Substitutions in a nanobody modelled against a Granulibacter bethesdensis secreted protein

Target, a secreted protein from Granulibacter bethesdensis: MTLTRHVLPAFVAGLFSIGVAQAADAPSAIPAPTADMKAVRLAAANQLGVLEYCQSRGDISAETLDIQRKIIAMLPPPADAGEAAAEQTGKGGTVSMGGQTISIEDAAKRQQTTPTALCKQMETMLKQNMAQMNSQMNGLKK

Starting nanobody, numbered sequentially along its chain: QVQLQESGGGLVQAGGSLRLSCAASGNIFSLYSMGWYRQAPGKEREFVAAIDFGVFPFYADSVKGRFTISRDNAKNTVYLQMNSLKPEDTAVYYCASLYSGYWGQGTQVTVSS

Modelled complex:
């Protein structure tokens, strides 16, 4: 018996179908707000990955990544085992929130803009958030 | 601790527009993933819109093309611009921090036919 390739089904990569299906149906899957720190940590890790994707494209500075790393460092412990995978998903340019996903390319297409423009908007927002947080902290350091 | 305060609700005729505001205070993390839910009398609370990382909007199918979520980081405020309002949009609208589990008190939107 040639036992070749039942393996062929392996690339079946059927594993791939996973992410794609989720990207097709976003609206009703966003969960109700929770105090679930696991979800918070996974989202923050994915966001770091998305910023890394943007930086690898040359759209944002490496210093912007440090801002997100500081935000993650402020989260209550413990870290979640899924954070590395969430970050890796973001490095591929996939935004993940509440079980829903969208690629930066698809988001840009739907908004009739470019991935570069979205990346720069993320950088601008992150810098503004950090500047505001620093101002509040300076007001507390009397 | 995080506080969310909605405003901008009211009575409006069908086809009209309203802009809801959600002022957030507390730690910065609650500002990354904000959303809007609504609850009509006798119905379950349902998702309306969310903005992830301040730039990635997600919408319920029933509001796509009519509602726009946006964020003003300088004001720590999330907006929901509601255009082409219909009587079925009548509900209490809640602002929420999607990952921190905080809800606002809600603001009533009433759309008369």
């Amino acid at each position: 018996m040639t036992l070749t390739r039942h393996v062929l089904p392996a690339f079946v990569a059927g594993l791939f179908s996973i992410g794609v299906a989720q990207a097709a149906d976003a609206p009703s899957a966003i969960p109700a707000p929770t105090a679930d720190m696991k979800a918070v940590r996974l989202a923050a890790a994915n966001q770091l990955g998305v910023l890394e994707y943007c930086q690898s494209r040359g759209d944002i500075s490496a210093e912007t990544l440090d801002i997100q790393r500081k935000i993650i460092a402020m989260l209550p412990p413990p870290a979640d085992a899924g954070e590395a995978a969430a970050e890796q998903t973001g490095k591929g340019g996939t935004v993940s929130m509440g079980g829903q996903t969208i690629s930066i390319e698809d988001a840009a297409k739907r908004q009739q803009t470019t991935p570069t423009a979205l990346c720069k908007q993320m950088e601008t927002m992150l810098k503004q958030n950090m500047a505001q947080m620093n101002s509040q902290m300076n007001g507390l350091k009397k | 601790q995080v506080q969310l305060q909605e405003s901008g609700g009211g009575l409006v005729q069908a086809g009209g527009s309203l802009r809801l505001s959600c002022a957030a205070s507390g730690n910065i993390f609650s500002l990354y993933s904000m959303g809007w839910y609504r609850q009509a009398p006798g119905k379950e609370r349902e998702f309306v819109a969310a903005i992830d990382f301040g730039v990635f909007p997600f919408y319920a199918d029933s509001v796509k093309g009519r509602f726009t979520i946006s964020r003003d980081n300088a004001k720590n405020t999330v907006y929901l611009q509601m255009n082409s309002l219909k009587p079925e949009d009548t509900a209490v609208y809640y602002c929420a921090s999607l990952y921190s589990g905080y809800w606002g008190q809600g603001t009533q939107v009433t759309v008369s036919s």

All structures and binding effects described here were predicted by computation, and none was measured in a laboratory.

1. Phe29Glu + Phe53Ala was made in the starting nanobody, the initial lead. Phe29 in CDR1 had contacted target Ile71 and Leu75, and Phe53 in CDR2 target Gln47, Leu51, Met122 and Leu126. Predicted affinity was essentially unchanged, and the pair was not kept. Glu29 found no stable partner and Ala53 retained only target Met122. The nanobody shifted, bringing its Ala50 against target Met97, which may have offset some lost packing.

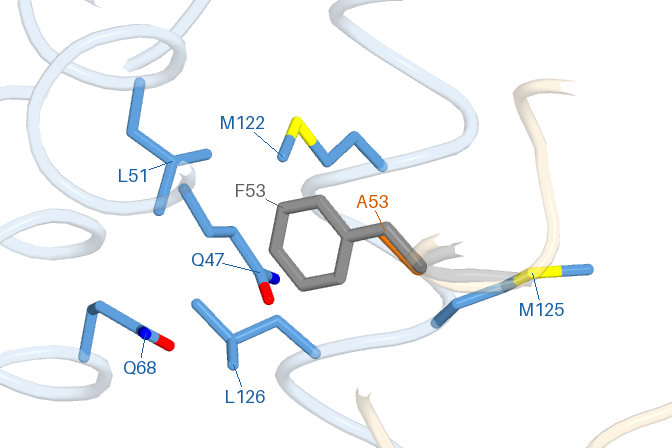
Phe53Ala near target Gln47, Leu51, Met122 and Leu126, with the old side chain gray, the new one orange and target residues blue. Each close-up shows one of several predicted models, with close polar atoms joined by dashes; a bond that most other predictions lack is treated as absent in the text.

2. Phe58Pro + Tyr99Arg replaced a CDR2 ring lying against target Ile30, Met97 and Ile102 and a CDR3 ring against target Ala39, Val40 and Ala43. Computed binding went down sharply. No reliable binding arrangement emerged. Proline could have distorted CDR2, or arginine's charge may have suited its nonpolar surroundings poorly.

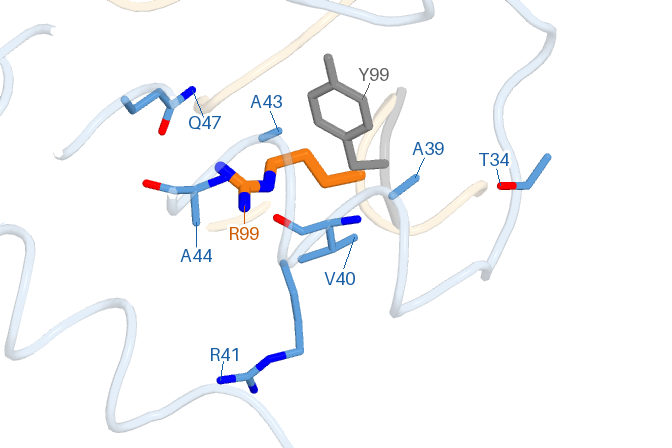
Tyr99Arg overlaid on the earlier pose, near target Ala39, Val40 and Ala43.

3. Phe56His + Ser97Gly altered CDR2 where it met target Val95, Ile104, Ala107 and Met122, and CDR3 where it grazed target Pro33. Predicted affinity fell steeply, and the complex could not be modelled with confidence. Histidine is probably too polar for that hydrophobic pocket, although glycine may also have loosened CDR3.

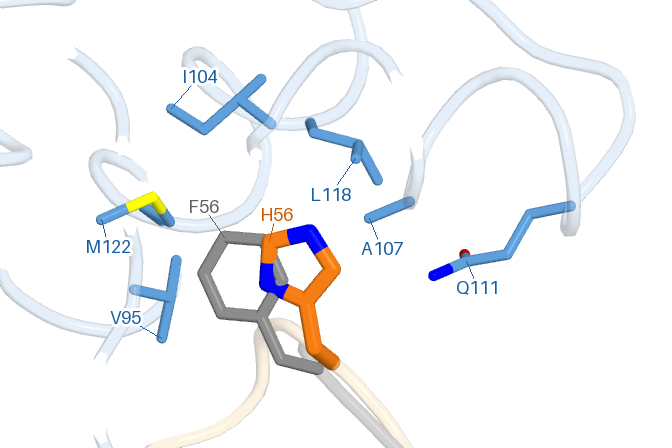
Phe56His overlaid on the earlier pose, near target Val95, Ile104, Ala107 and Met122.

4. In Val55Met + Leu98Asn, the original CDR2 valine had touched target Gln121 and Met122 and made a backbone hydrogen bond to target Gln111. The CDR3 leucine had rested on target Pro33 and Met97. Computed binding went down, and the nanobody's placement became uncertain. Crowding by the longer methionine or burial of a polar amide could have been responsible.

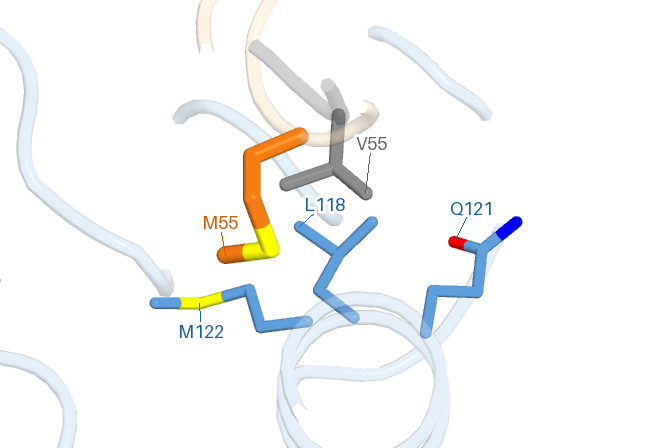
Val55Met overlaid on the earlier pose, near target Leu118, Gln121 and Met122.

5. Tyr32Asn + Ser100Gly changed a CDR1 tyrosine that contacted target Gln47 and Leu126 and hydrogen-bonded to target Gln68, and a CDR3 serine bonded backbone to backbone with target Thr34. Predicted affinity rose substantially, making this design the current lead. Asn32 met target Met125 and hydrogen-bonded to target Asn129, while Gly100 had no persistent contact. The nanobody moved, with Phe29 trading target Leu75 for Met133 and Phe58 gaining target Val95. The smaller side chains perhaps allowed a better fit, but their effects were not separated.

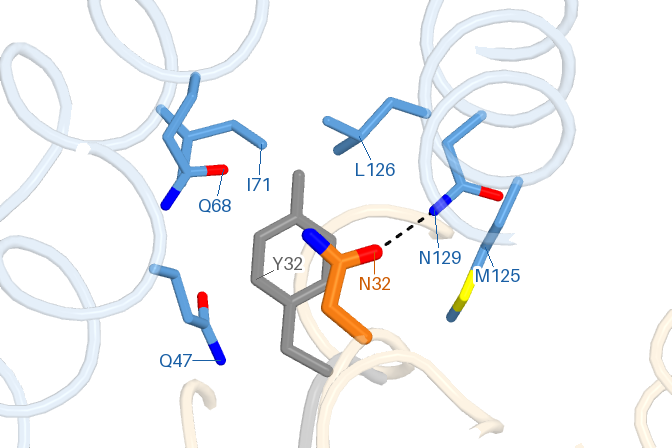
Tyr32Asn near target Gln47, Gln68, Met125, Leu126 and Asn129.

6. Asp52Ile + Tyr99Ala removed two hydrogen-bond partners of target Gln47. Asp52 in CDR2 had also touched target Met97, and Tyr99 target Val40. Computed binding held level, so the current lead stood. In a shifted pose, Ile52 lay against both of the aspartate's partners, and Ala99 only brushed target Val40 and Leu75. Both hydrogen bonds appeared dispensable, possibly because nonpolar packing compensated.

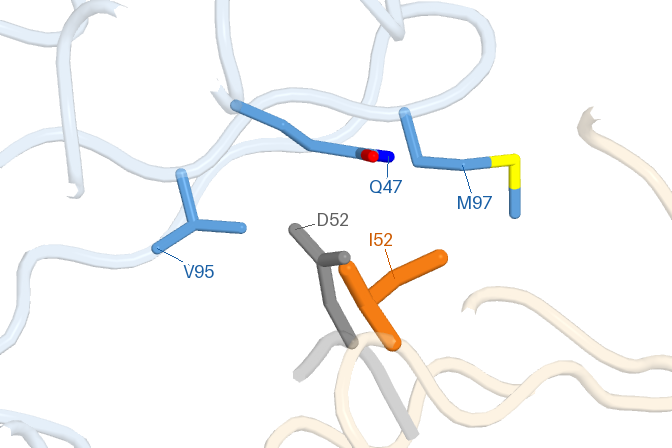
Asp52Ile near target Gln47, Val95 and Met97.

7. Phe56Leu + Phe58Gly exchanged the ring in the pocket of target Val95, Ile104, Ala107 and Met122, and the ring covering target Val95, Met97 and Gln100 to Ile102. A large fall in predicted affinity followed, with no dependable model of the complex. Leucine offers less surface than phenylalanine and glycine has no side chain, so much of CDR2's hydrophobic contact was presumably lost.

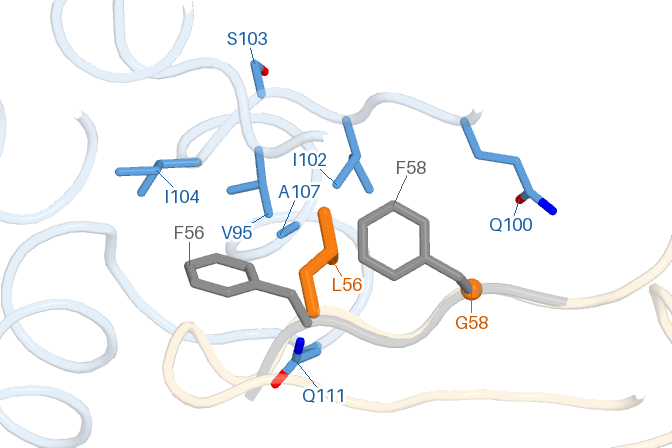
Phe56Leu + Phe58Gly overlaid on the earlier pose, near target Val95, Gln100, Ile102, Ile104 and Ala107.

8. Phe53Ile + Phe58Leu put aliphatic side chains in place of the ring at target Gln47, Leu51, Met122 and Leu126 and the ring on the target strands around Met97 and Ile102. Computed binding dropped markedly, and no pose was well supported. Both replacements were hydrophobic, suggesting that size or flat shape mattered at one or both sites.

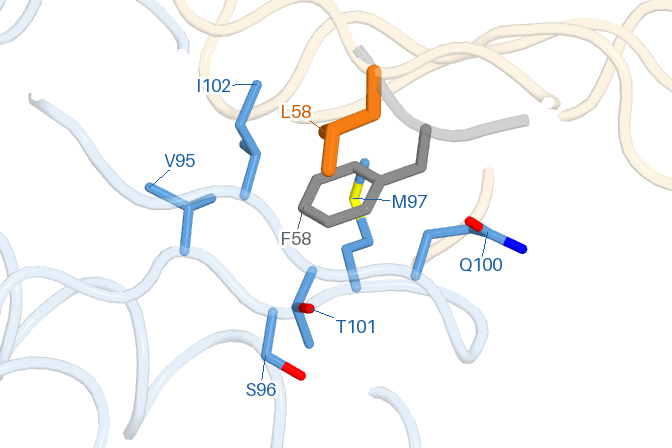
Phe58Leu near target Val95, Met97, Gln100, Thr101 and Ile102.

9. Asn32Tyr + Tyr99Ser restored the original residue 32, where asparagine had engaged target Met125 and Asn129, and shortened the tyrosine at target Val40 and Gln47. Predicted affinity fell, and the current lead was retained. Tyr32 contacted target Ile71 instead, and Ser99 scarcely reached target Val40. Since design 6 had tolerated a small residue at 99, the returning bulk at 32 was the likelier cause.

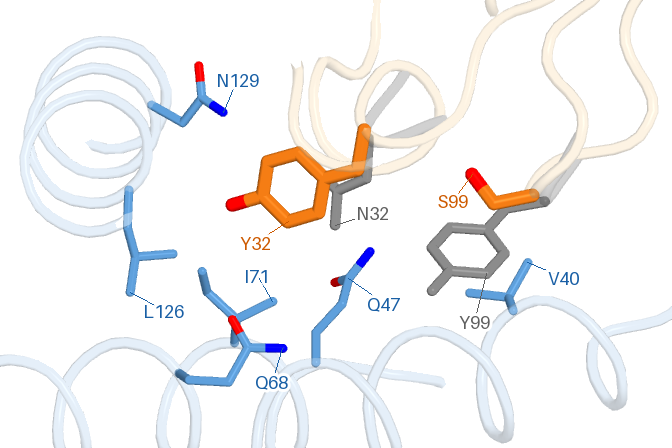
Asn32Tyr + Tyr99Ser near target Val40, Gln47, Ile71 and Asn129, with the earlier binder overlaid on the new pose.

10. Ser33Leu + Phe53Asn replaced a CDR1 serine hydrogen-bonded to target Gln47 and the ring spanning target Gln47, Leu51, Met122 and Leu126. Computed binding went down a long way. Leu33 reached target Met97, but Asn53 kept only target Gln47. The lost hydrophobic packing or the serine's missing hydrogen bond may have contributed.

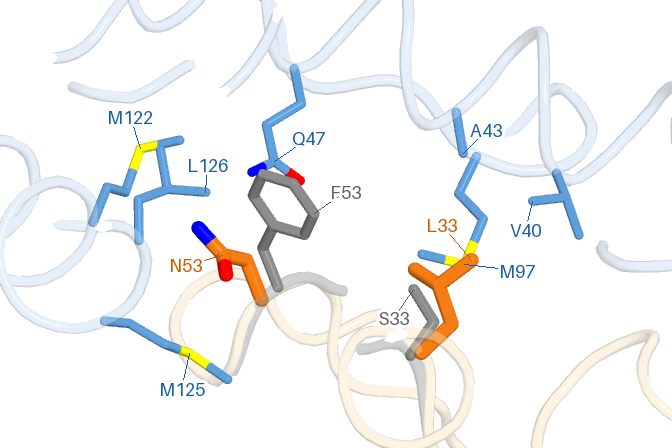
Ser33Leu + Phe53Asn near target Gln47, Met97, Met122 and Leu126, with the earlier binder overlaid on the new pose.

11. Phe29Met + Phe58Ile changed the ring against target Ile71, Met74, Asn129 and Met133, along with the ring across the target strands. Predicted affinity declined sharply. The pose shifted, and Met29 kept a similar set of partners, exchanging target Met74 for Met130. Ile58 held only target Met97 and Gln100, so poorer coverage of the strands seemed the more probable explanation.

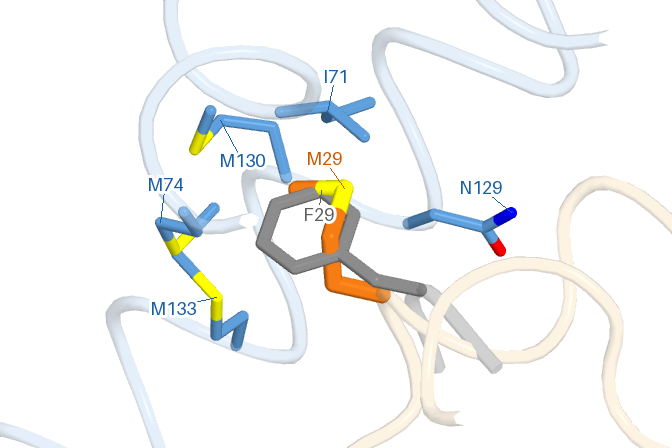
Phe29Met near target Ile71, Met74, Asn129, Met130 and Met133.

12. Pro57Thr + Gly101Pro involved a CDR2 proline that skimmed target Gln111 and a CDR3 glycine that skimmed target Ala32 to Thr34. Computed binding stayed about the same, and neither substitution was adopted. Thr57 made a backbone hydrogen bond to target Gln111, Pro101 met target Thr34 and Ala35, and Asn32 switched its hydrogen bond from target Asn129 to Gln47. The added contacts apparently brought no net benefit.

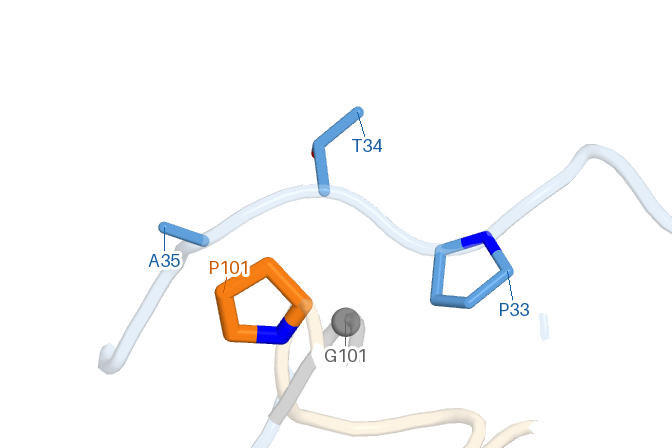
Gly101Pro near target Pro33, Thr34 and Ala35, with the earlier binder overlaid on the new pose.

13. Ile28Thr + Phe53Ala altered a CDR1 isoleucine beside target Asn129 and Gln132 and again removed the ring from target Gln47, Leu51, Met122 and Leu126. Predicted affinity fell heavily, leaving no trustworthy pose. Ala53 had been tolerated in design 1, so the current lead may have depended more on that ring, although Thr28 could not be excluded.

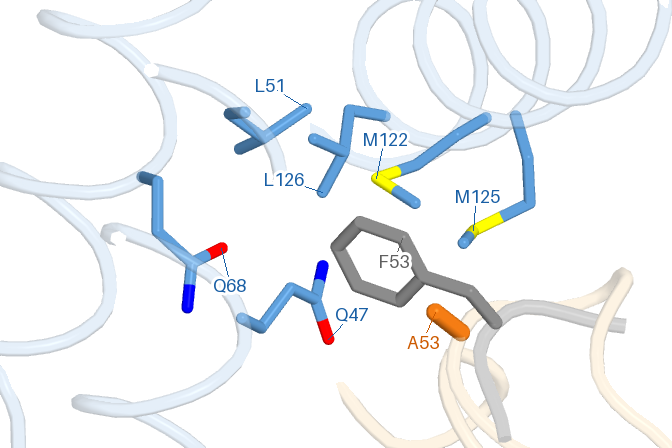
Phe53Ala near target Gln47, Leu51, Met122 and Leu126.

14. Tyr99Ser + Gly101Leu shortened the CDR3 tyrosine at target Val40 and Gln47 and enlarged the glycine lightly touching target Ala32 to Thr34. Computed binding went up, and this design became the current lead. The nanobody repositioned, with Ser99 on target Ala39, Leu101 against target Met37, Val40 and Leu75, and framework Arg45 on target Pro33. Leucine's new hydrophobic contacts plausibly helped, and the smaller serine may have made room for them.

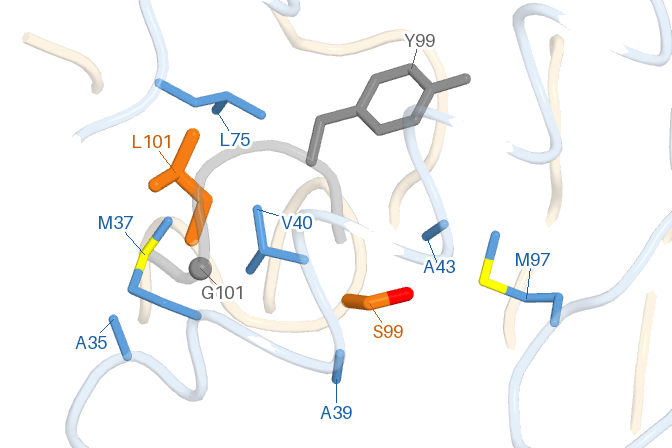
Tyr99Ser + Gly101Leu near target Met37, Ala39, Val40 and Leu75, with the earlier binder overlaid on the new pose.

15. Phe29Tyr + Ser33Asn added a hydroxyl to the ring among target Lys70, Ile71, Met74, Met130 and Met133, and enlarged a serine in marginal contact with target Gln47 and Met97. The result was a fall in predicted affinity, so the pair was dropped. Asn33 lay against target Met97, but Tyr29 merely grazed target Ile71. The hydroxyl may have fitted poorly in this methionine-rich site.

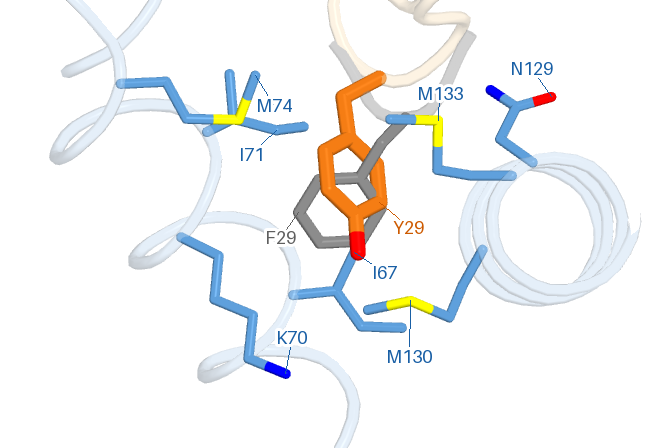
Phe29Tyr near target Lys70, Ile71, Met74, Met130 and Met133.

16. Asp52Phe + Leu98Gly replaced the aspartate that hydrogen-bonded to target Gln47 and touched target Val95 and Met97, and the leucine on target Val40 and Ala44. Computed binding showed no clear change, leaving the current lead in place. Phe52 contacted target Ala43, Val95 and Met97, while Gly98 hardly touched target Val40. Packing gained at one site may have balanced that lost at the other.

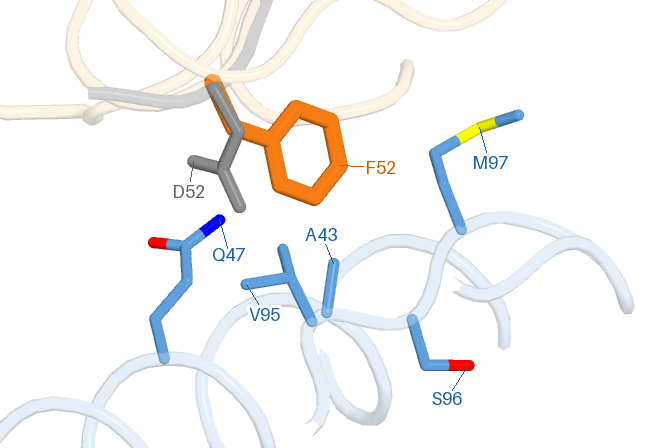
Asp52Phe near target Ala43, Gln47, Val95 and Met97.

17. Ile28Asn + Pro57Asn introduced amides where isoleucine had rested on target Gln132 and proline had brushed target Gln111. Predicted affinity rose, and the design took over as the current lead. Asn28 met target Met133, whereas Asn57 had no lasting partner. Nanobody Asn27 gained target Gln132 and a backbone hydrogen bond to target Gln136, and Phe29 regained target Leu75, although Asn32 lost its bonds to target Gln47 and Gln68. CDR1 may have settled better against the helices, but neither substitution was tested alone.

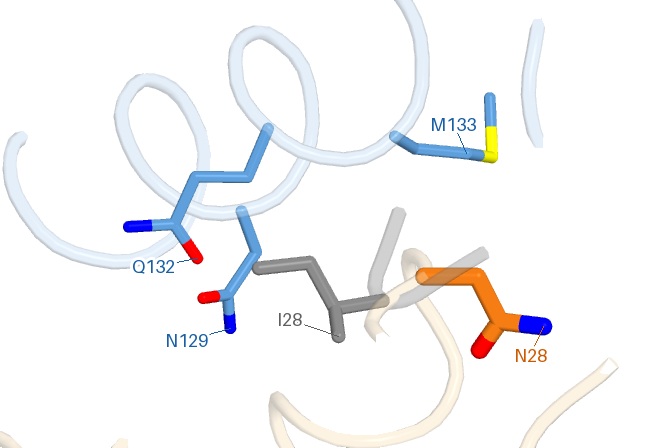
Ile28Asn near target Asn129, Gln132 and Met133.

18. Asp52Glu + Leu98Pro lengthened the acid at target Gln47 and Met97 and replaced the leucine on target Val40. Computed binding went down steeply. Glu52 kept the hydrogen bond and Pro98 met target Met97, but the pose shifted and CDR1 lost contacts with target Leu75, Met133 and Gln136. Because glycine had been tolerated at 98, proline's backbone constraint or the longer acid was a likelier cause than the missing leucine.

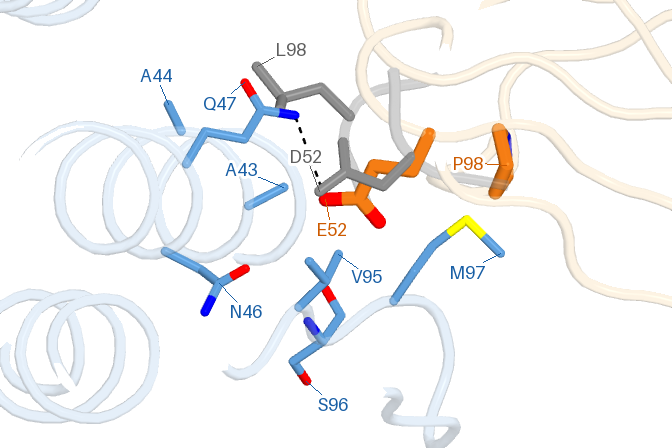
Asp52Glu + Leu98Pro near target Ala43, Ala44, Gln47, Val95 and Met97.

Design 17 was the best overall, with a confidently modelled interface and predicted affinity far above that of the starting nanobody. It carried Ile28Asn + Tyr32Asn + Pro57Asn + Tyr99Ser + Ser100Gly + Gly101Leu.

Final sequence: QVQLQESGGGLVQAGGSLRLSCAASGNNFSLNSMGWYRQAPGKEREFVAAIDFGVFNFYADSVKGRFTISRDNAKNTVYLQMNSLKPEDTAVYYCASLSGLYWGQGTQVTVSS

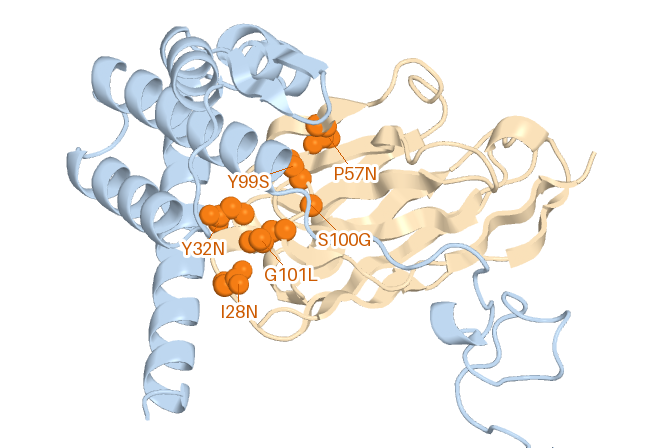
The final complex, with the target pale blue, the binder pale orange and side chains that differ from the start as orange spheres.

The predictions favored an aromatic core in CDR2, with Phe53 on target Gln47, Met122 and Leu126, Phe56 in the pocket around target Val95, Ile104 and Ala107, and Phe58 across the target strands at Met97 and Ile102. Every design that replaced Phe56 or Phe58 lost much of its computed binding, as did those replacing Phe53 after design 5, although substitutions were always paired. In CDR1, the models preferred Phe29 among target Ile71, Met74, Leu75 and Met133, flanked by small amides at 28 and 32, the latter hydrogen-bonding to target Asn129. In CDR3, they favored small residues at 99 and 100, followed by leucine at 101 against target Val40. Nanobody position 52 accepted aspartate or a hydrophobic residue, and 57 was permissive. The predictions argued chiefly against smaller or polar replacements for the CDR2 rings and, less firmly, against tyrosine at 29 or 32, arginine at 99, and the pairs Val55Met + Leu98Asn and Asp52Glu + Leu98Pro.